Scientist: The target is a DUF6966 domain-containing protein from Enterobacterales, possibly just one domain of it: MMWKIEKILEEISILLEQNLASDWAHHIDKLRYRMNIKPDEAIVDIKGLFGGMGSLNDLVLSRNGVPLKDENNKLNELRKELYVSIRHIIK

The starting design is a 65-residue minibinder: MTIREKLMEELRRRAAAGDIRDAINIVYKKLYDHYDAGELTKRELDEIVDELFREYRALKRAAAQ

Predicted structure:
């Protein structure tokens, strides 16, 4: 399950990097590698990605002010997979 | 050299010699070992974490070209 979370975070980071969200990709990479060192603390921080305003849950990938439909659909799929995986670990 | 300077240099050296993912894993763990040993404040840890990952991402971009 932890391995699955790390893989999902990697896919999210790649998607963000490819779609003008490099600052978010930077944040995700820090969190992904922290899983290898302080997994309990990393899980708490991953849960924070599903918070309110300014969280990953609020992120919309756009180019020139236009939302990128396919890319946002993929991001939504990855966020759902991450959320399900996190719930299994936290209880 | 400071802990910051040592770890940044090691990241660059290891990335140049091999796998950048291995490089960041090793250096990030060493950073936390220093913090757990009481050799860094939380503020210093957070600053070095951010610098390491900015460099890691810069090295990744350079390798992709």
């Amino acid at each position: 399950m932890m391995w699955k979370i790390e893989k999902i975070l990697e896919e999210i980071s790649i998607l963000l990097e490819q779609n003008l969200a490099s600052d978010w990709a930077h944040h995700i990479d820090k969190l992904r590698y922290r899983m290898n060192i302080k997994p309990d603390e990393a899980i708490v921080d991953i849960k924070g990605l599903f918070g309110g305003m300014g969280s990953l849950n609020d992120l919309v990938l756009s180019r020139n002010g236009v939302p990128l439909k396919d890319e946002n659909n993929k991001l939504n799929e990855l966020r759902k997979e991450l959320y399900v995986s996190i719930r299994h670990i936290i209880k | 050299m400071t802990i910051r300077e040592k770890l940044m240099e090691e990241l660059r050296r290891r990335a140049a010699a091999g796998d950048i993912r291995d490089a960041i894993n090793i250096v990030y763990k060493k950073l936390y070992d220093h913090y757990d040993a009481g050799e860094l404040t939380k503020r210093e840890l957070d600053e070095i974490v951010d610098e390491l990952f900015r460099e890691y991402r810069a090295l990744k971009r350079a390798a992709a070209q």

Where do they meet?

Colleague: On a mostly helical patch of the target. The binder's second helix lies against target Y33, R34 and I37, and its third against H26, D29, K30 and again Y33. Salt bridges reach target E10, E17, D29, K30 and K38. All structures and outcomes here are computed predictions, and none has been measured experimentally.

Scientist: Each round is compared with the parent sequence, the best design so far. The first substitution is R to H at position 61, in the third helix, where the arginine only grazes target E17. What is your verdict?

Colleague: Unfavourable; predicted binding goes down, and the parent stays. The variant has no reliable bound pose, which so faint a contact does not explain.

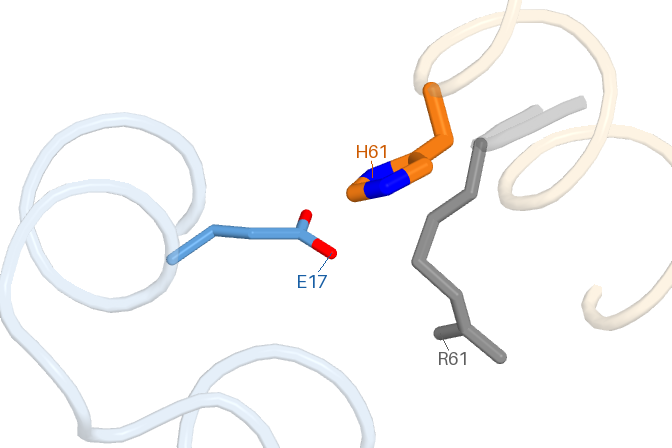
R to H at position 61 near target E17, with the old side chain gray, the new one orange and target residues blue. Here and below, any dashes link polar atoms that lie close in one sampled model; the discussion ignores those that don't recur across predictions.

Scientist: Binder Y28, in the second helix, rests against target Y33, R34 and I37. How would you characterise Y to M at position 28?

Colleague: Impaired binding is predicted, so Y28 stays. No clear pose emerges. A flexible methionine probably cannot cover that surface as a broad ring does.

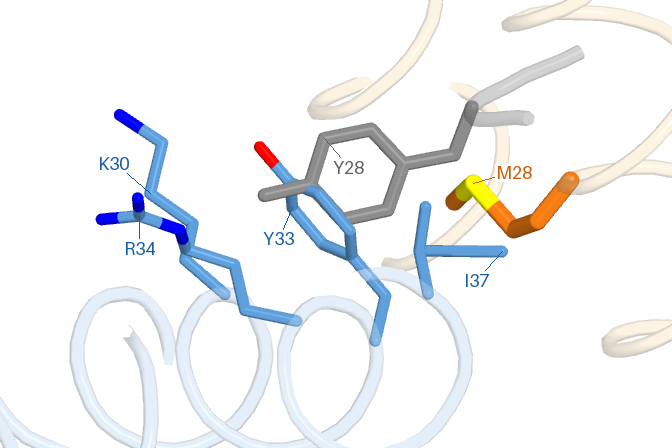
Y to M at position 28, with target K30, Y33, R34 and I37.

Scientist: In the same helix, N25 touches target Y33 and hydrogen bonds to target N36. Is N to K at position 25 an improvement?

Colleague: Yes, a predicted improvement, and it becomes the parent sequence. Lysine keeps the Y33 contact but loses the hydrogen bond. Elsewhere, binder Y28 gains a hydrogen bond to the backbone of target K30, binder K29 meets target I37, and binder R21 no longer sits near the like charge of target R32. The benefit may come from the whole helix settling better.

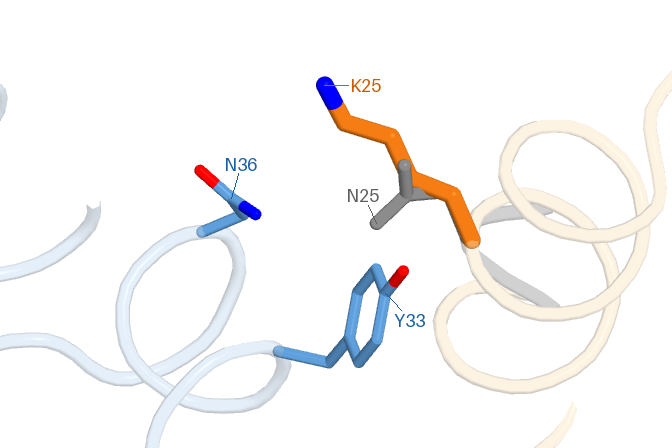
N to K at position 25, with target Y33 and N36.

Scientist: Binder Y28 now has that backbone bond as well as its packing. How does Y to M at position 28 compare with this parent?

Colleague: It falls far short in predicted affinity, again without a dependable pose. Methionine offers neither the ring nor the hydroxyl, and both may matter here.

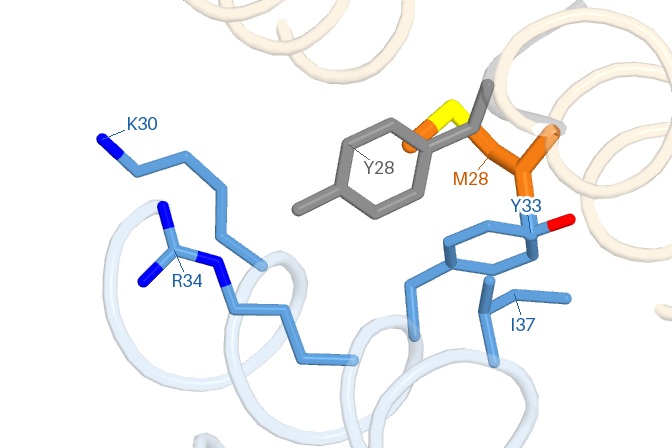
Y to M at position 28, beside target K30, Y33, R34 and I37.

Scientist: Binder D50, in the third helix, hydrogen bonds to target H26 and forms a salt bridge with target K30. Does D to H at position 50 enhance binding?

Colleague: No, it sharply reduces predicted binding, and the binder's placement becomes uncertain. Histidine is mostly neutral, so losing the charge pair with K30 is a likely cause.

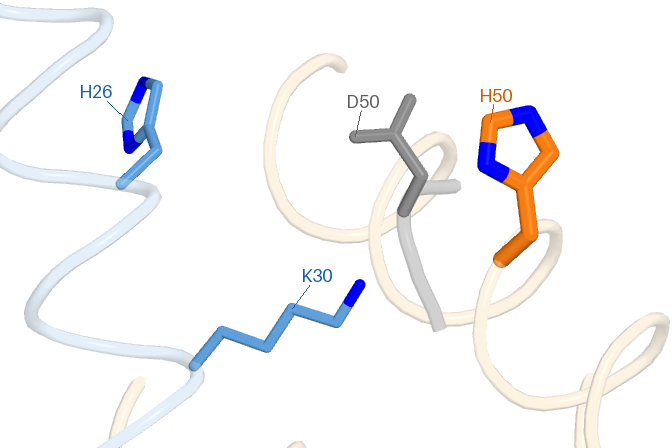
D to H at position 50, with target H26 and K30.

Scientist: Binder K25 lies against target Y33. What verdict would you give K to R at position 25?

Colleague: Neutral; modelled binding is about flat, and the parent keeps lysine. Arginine holds the Y33 contact and adds a salt bridge to target E6. Either long, positive side chain seems to serve, and the added bridge may barely repay the cost of shedding water.

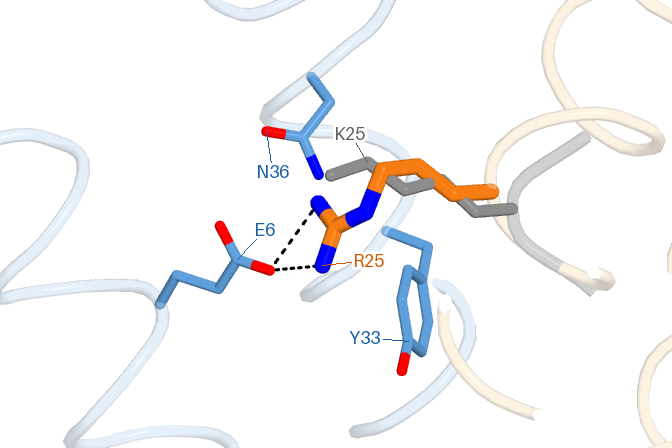
K to R at position 25, with target E6, Y33 and N36.

Scientist: In the third helix, F53 nestles against target D29, K30 and Y33. Characterise F to Y at position 53.

Colleague: Severely impaired binding is predicted, with no convincing pose. Tyrosine adds only a hydroxyl, which suggests this spot lacks the room or a partner for a polar group.

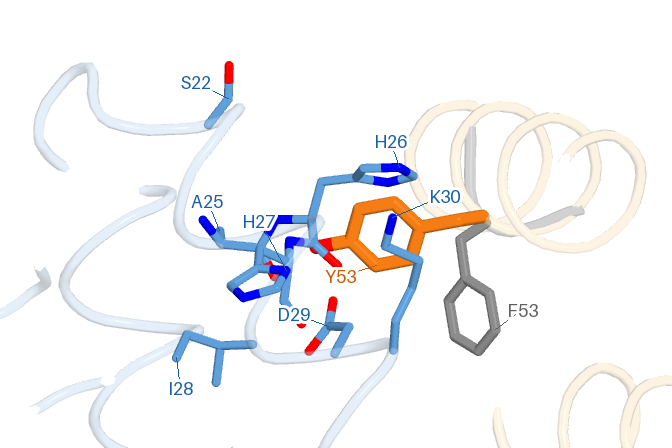
F to Y at position 53, laid onto the earlier design's pose, with target residues including H26, D29 and K30.

Scientist: Is Y to W at position 28 an improvement? It replaces the tyrosine that bonds to the target's K30 backbone and covers Y33, R34 and I37.

Colleague: No, a large predicted step backward, and the new contacts cannot be assigned. Aromatic character alone seems insufficient. Taken with methionine, this points to a need for tyrosine's particular shape and hydroxyl.

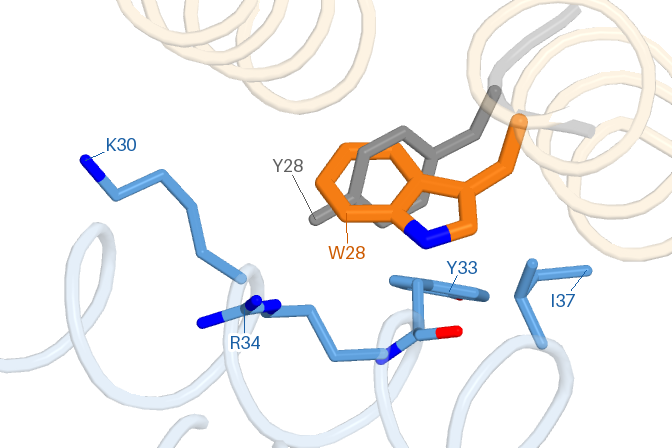
Y to W at position 28, with target K30, Y33, R34 and I37.

Scientist: Binder Y56, in the third helix, both leans on target Y33 and hydrogen bonds to it. How does Y to L at position 56 compare with the parent?

Colleague: Its computed affinity falls far short, and its pose is unresolved. Leucine remains hydrophobic, but its shorter reach and missing hydroxyl probably loosen the hold on Y33.

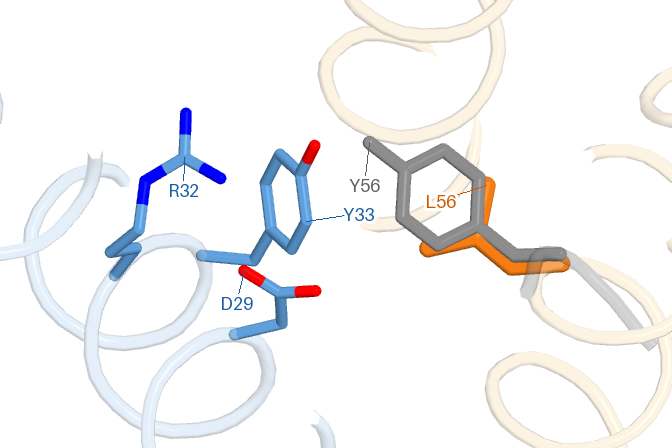
Y to L at position 56, with target D29, R32 and Y33.

Scientist: In the second helix, R21 forms a salt bridge with target E10. Does R to F at position 21 enhance binding?

Colleague: No, expected binding drops steeply, with no trustworthy pose. Phenylalanine cannot pair with glutamate, and a nonpolar ring may be poorly suited to these charged surroundings.

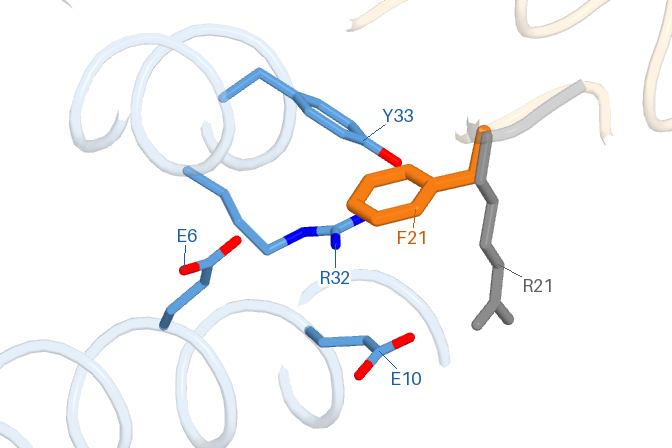
R to F at position 21, laid onto the earlier design's pose, with target E6, E10, R32 and Y33.

Scientist: This round repeats R to H at position 61, now on the parent carrying K25. The arginine still just brushes target E17. Your verdict?

Colleague: Favourable; predicted binding goes up, and H61 joins K25 in the parent sequence. Histidine makes no lasting contact with the target, so the contacts do not explain the gain. The same substitution ranks worse on the starting design, so its effect appears to depend on the rest of the sequence.

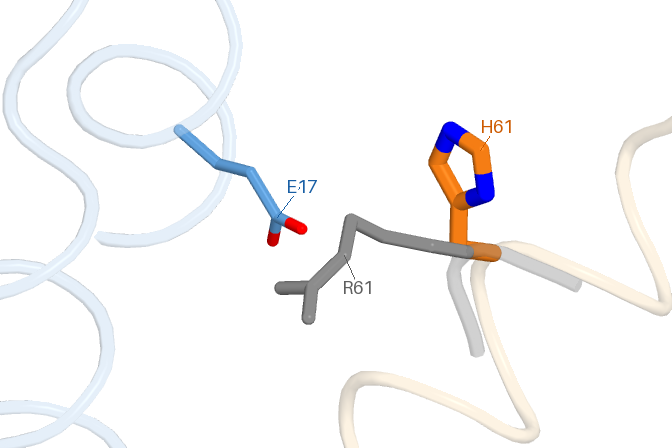
R to H at position 61, beside target E17.

Scientist: How would you characterise Y to E at position 56, replacing the ring and hydroxyl that engage target Y33?

Colleague: Greatly impaired binding in the prediction, with no settled pose. Glutamate can accept hydrogen bonds, but it gives up the aromatic surface and may also be repelled by target D29.

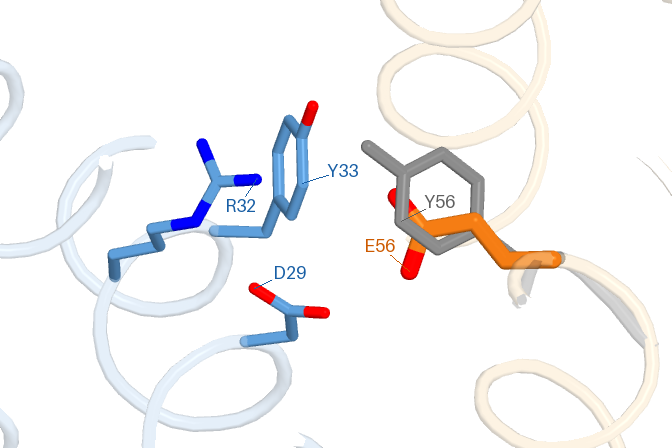
Y to E at position 56, laid onto the earlier design's pose, with target D29, R32 and Y33.

Scientist: Binder I24, in the second helix, also presses on target Y33. Is I to V at position 24 an improvement?

Colleague: No, a major step backward in predicted binding, and the pose is uncertain. Valine is just a carbon smaller, so close packing against Y33 may depend on isoleucine's extra reach.

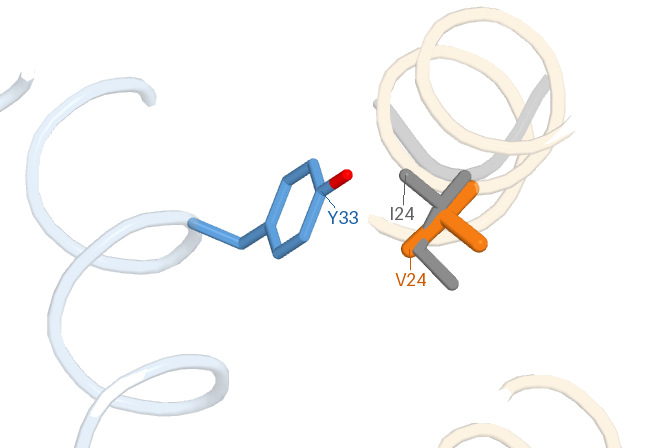
I to V at position 24, with target Y33.

Scientist: In the third helix, R54 makes only glancing contact with target H26. How does R to A at position 54 compare?

Colleague: It falls far below the parent in modelled affinity and cannot be placed reliably. So slight a contact does not account for that drop, though side-chain bulk or charge could play a part.

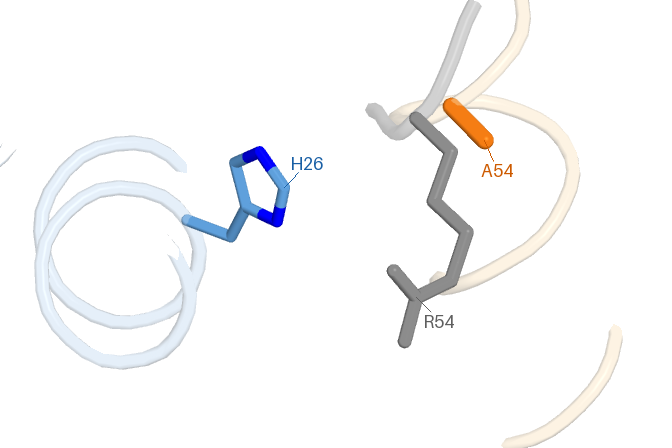
R to A at position 54, with target H26.

Scientist: Does F to L at position 53 enhance binding? That is the ring against target D29, K30 and Y33.

Colleague: No, it greatly reduces predicted binding and leaves no clear pose. With both tyrosine and leucine faring badly, the site appears to favor a flat, nonpolar ring of phenylalanine's size.

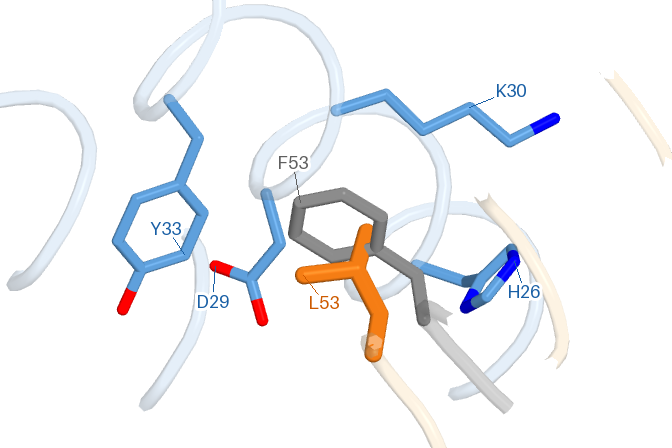
F to L at position 53, with target H26, D29, K30 and Y33.

Scientist: What is the verdict on Y to M at position 56, where tyrosine packs and hydrogen bonds with target Y33?

Colleague: Strongly unfavourable; computed binding goes far down, and the bound arrangement is unclear. Methionine, leucine and glutamate all lack the ring and hydroxyl, so that combination probably matters, though these rounds do not separate the two.

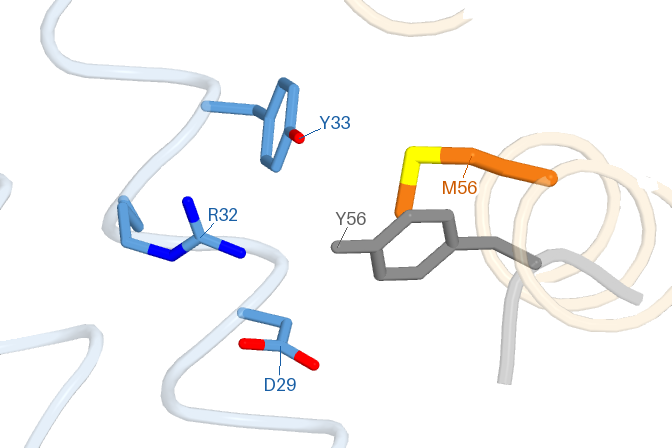
Y to M at position 56, with target D29, R32 and Y33.

Scientist: Characterise R to Y at position 54, where the parent's arginine just skims target H26.

Colleague: Improved binding is predicted, and Y54 enters the parent sequence. The tyrosine lies against H26, plausibly turning a marginal contact into useful packing between rings. Since alanine does badly and uncharged tyrosine does well, side-chain surface seems more important here than positive charge.

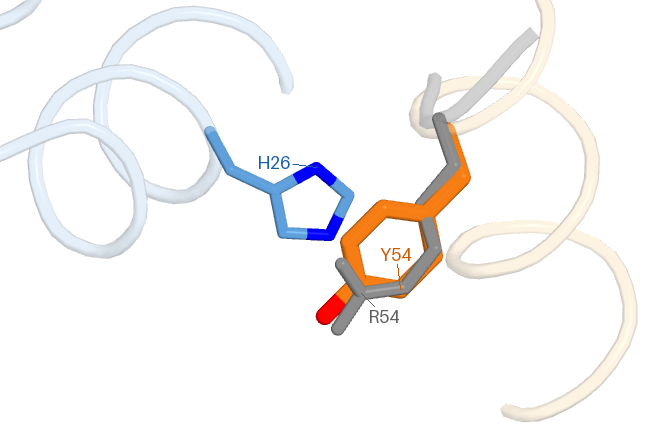
R to Y at position 54, with target H26.

Scientist: Which design ranks best overall?

Colleague: The one combining N to K at position 25, R to Y at position 54 and R to H at position 61. It is predicted to bind far better than the start, with a confidently modelled interface.

Its sequence is: MTIREKLMEELRRRAAAGDIRDAIKIVYKKLYDHYDAGELTKRELDEIVDELFYEYRALKHAAAQ

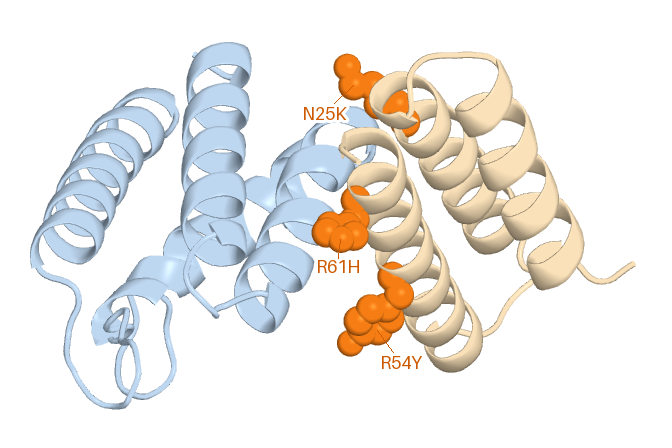
The final complex, with the target pale blue, the binder pale orange and side chains that differ from the start as orange spheres.

Scientist: So what does this target want from a binder?

Colleague: The predictions favor a closely fitted cluster around target Y33, made of binder I24, Y28, F53 and Y56. Both tyrosines add hydrogen bonds: Y28 to the target's K30 backbone, and Y56 to target Y33 and, in the final design, R32. They also favor lysine or arginine at position 25, tyrosine at 54 against target H26, and aspartate at 50 facing target H26 and K30.

Around that cluster, binder D36 pairs with target K38, R57 with target E17, and K60 with target E17 and D29, though no round probes them. Arginine is preferred to phenylalanine at position 21, even though its salt bridge is absent from the final interface. Histidine at 61 helps in the parent carrying K25, but not in the starting design.

The predictions argue against removing the negative charge at 50, cutting 54 down to alanine, or reshaping the cluster around Y33, where even conservative substitutions carry a large computed cost.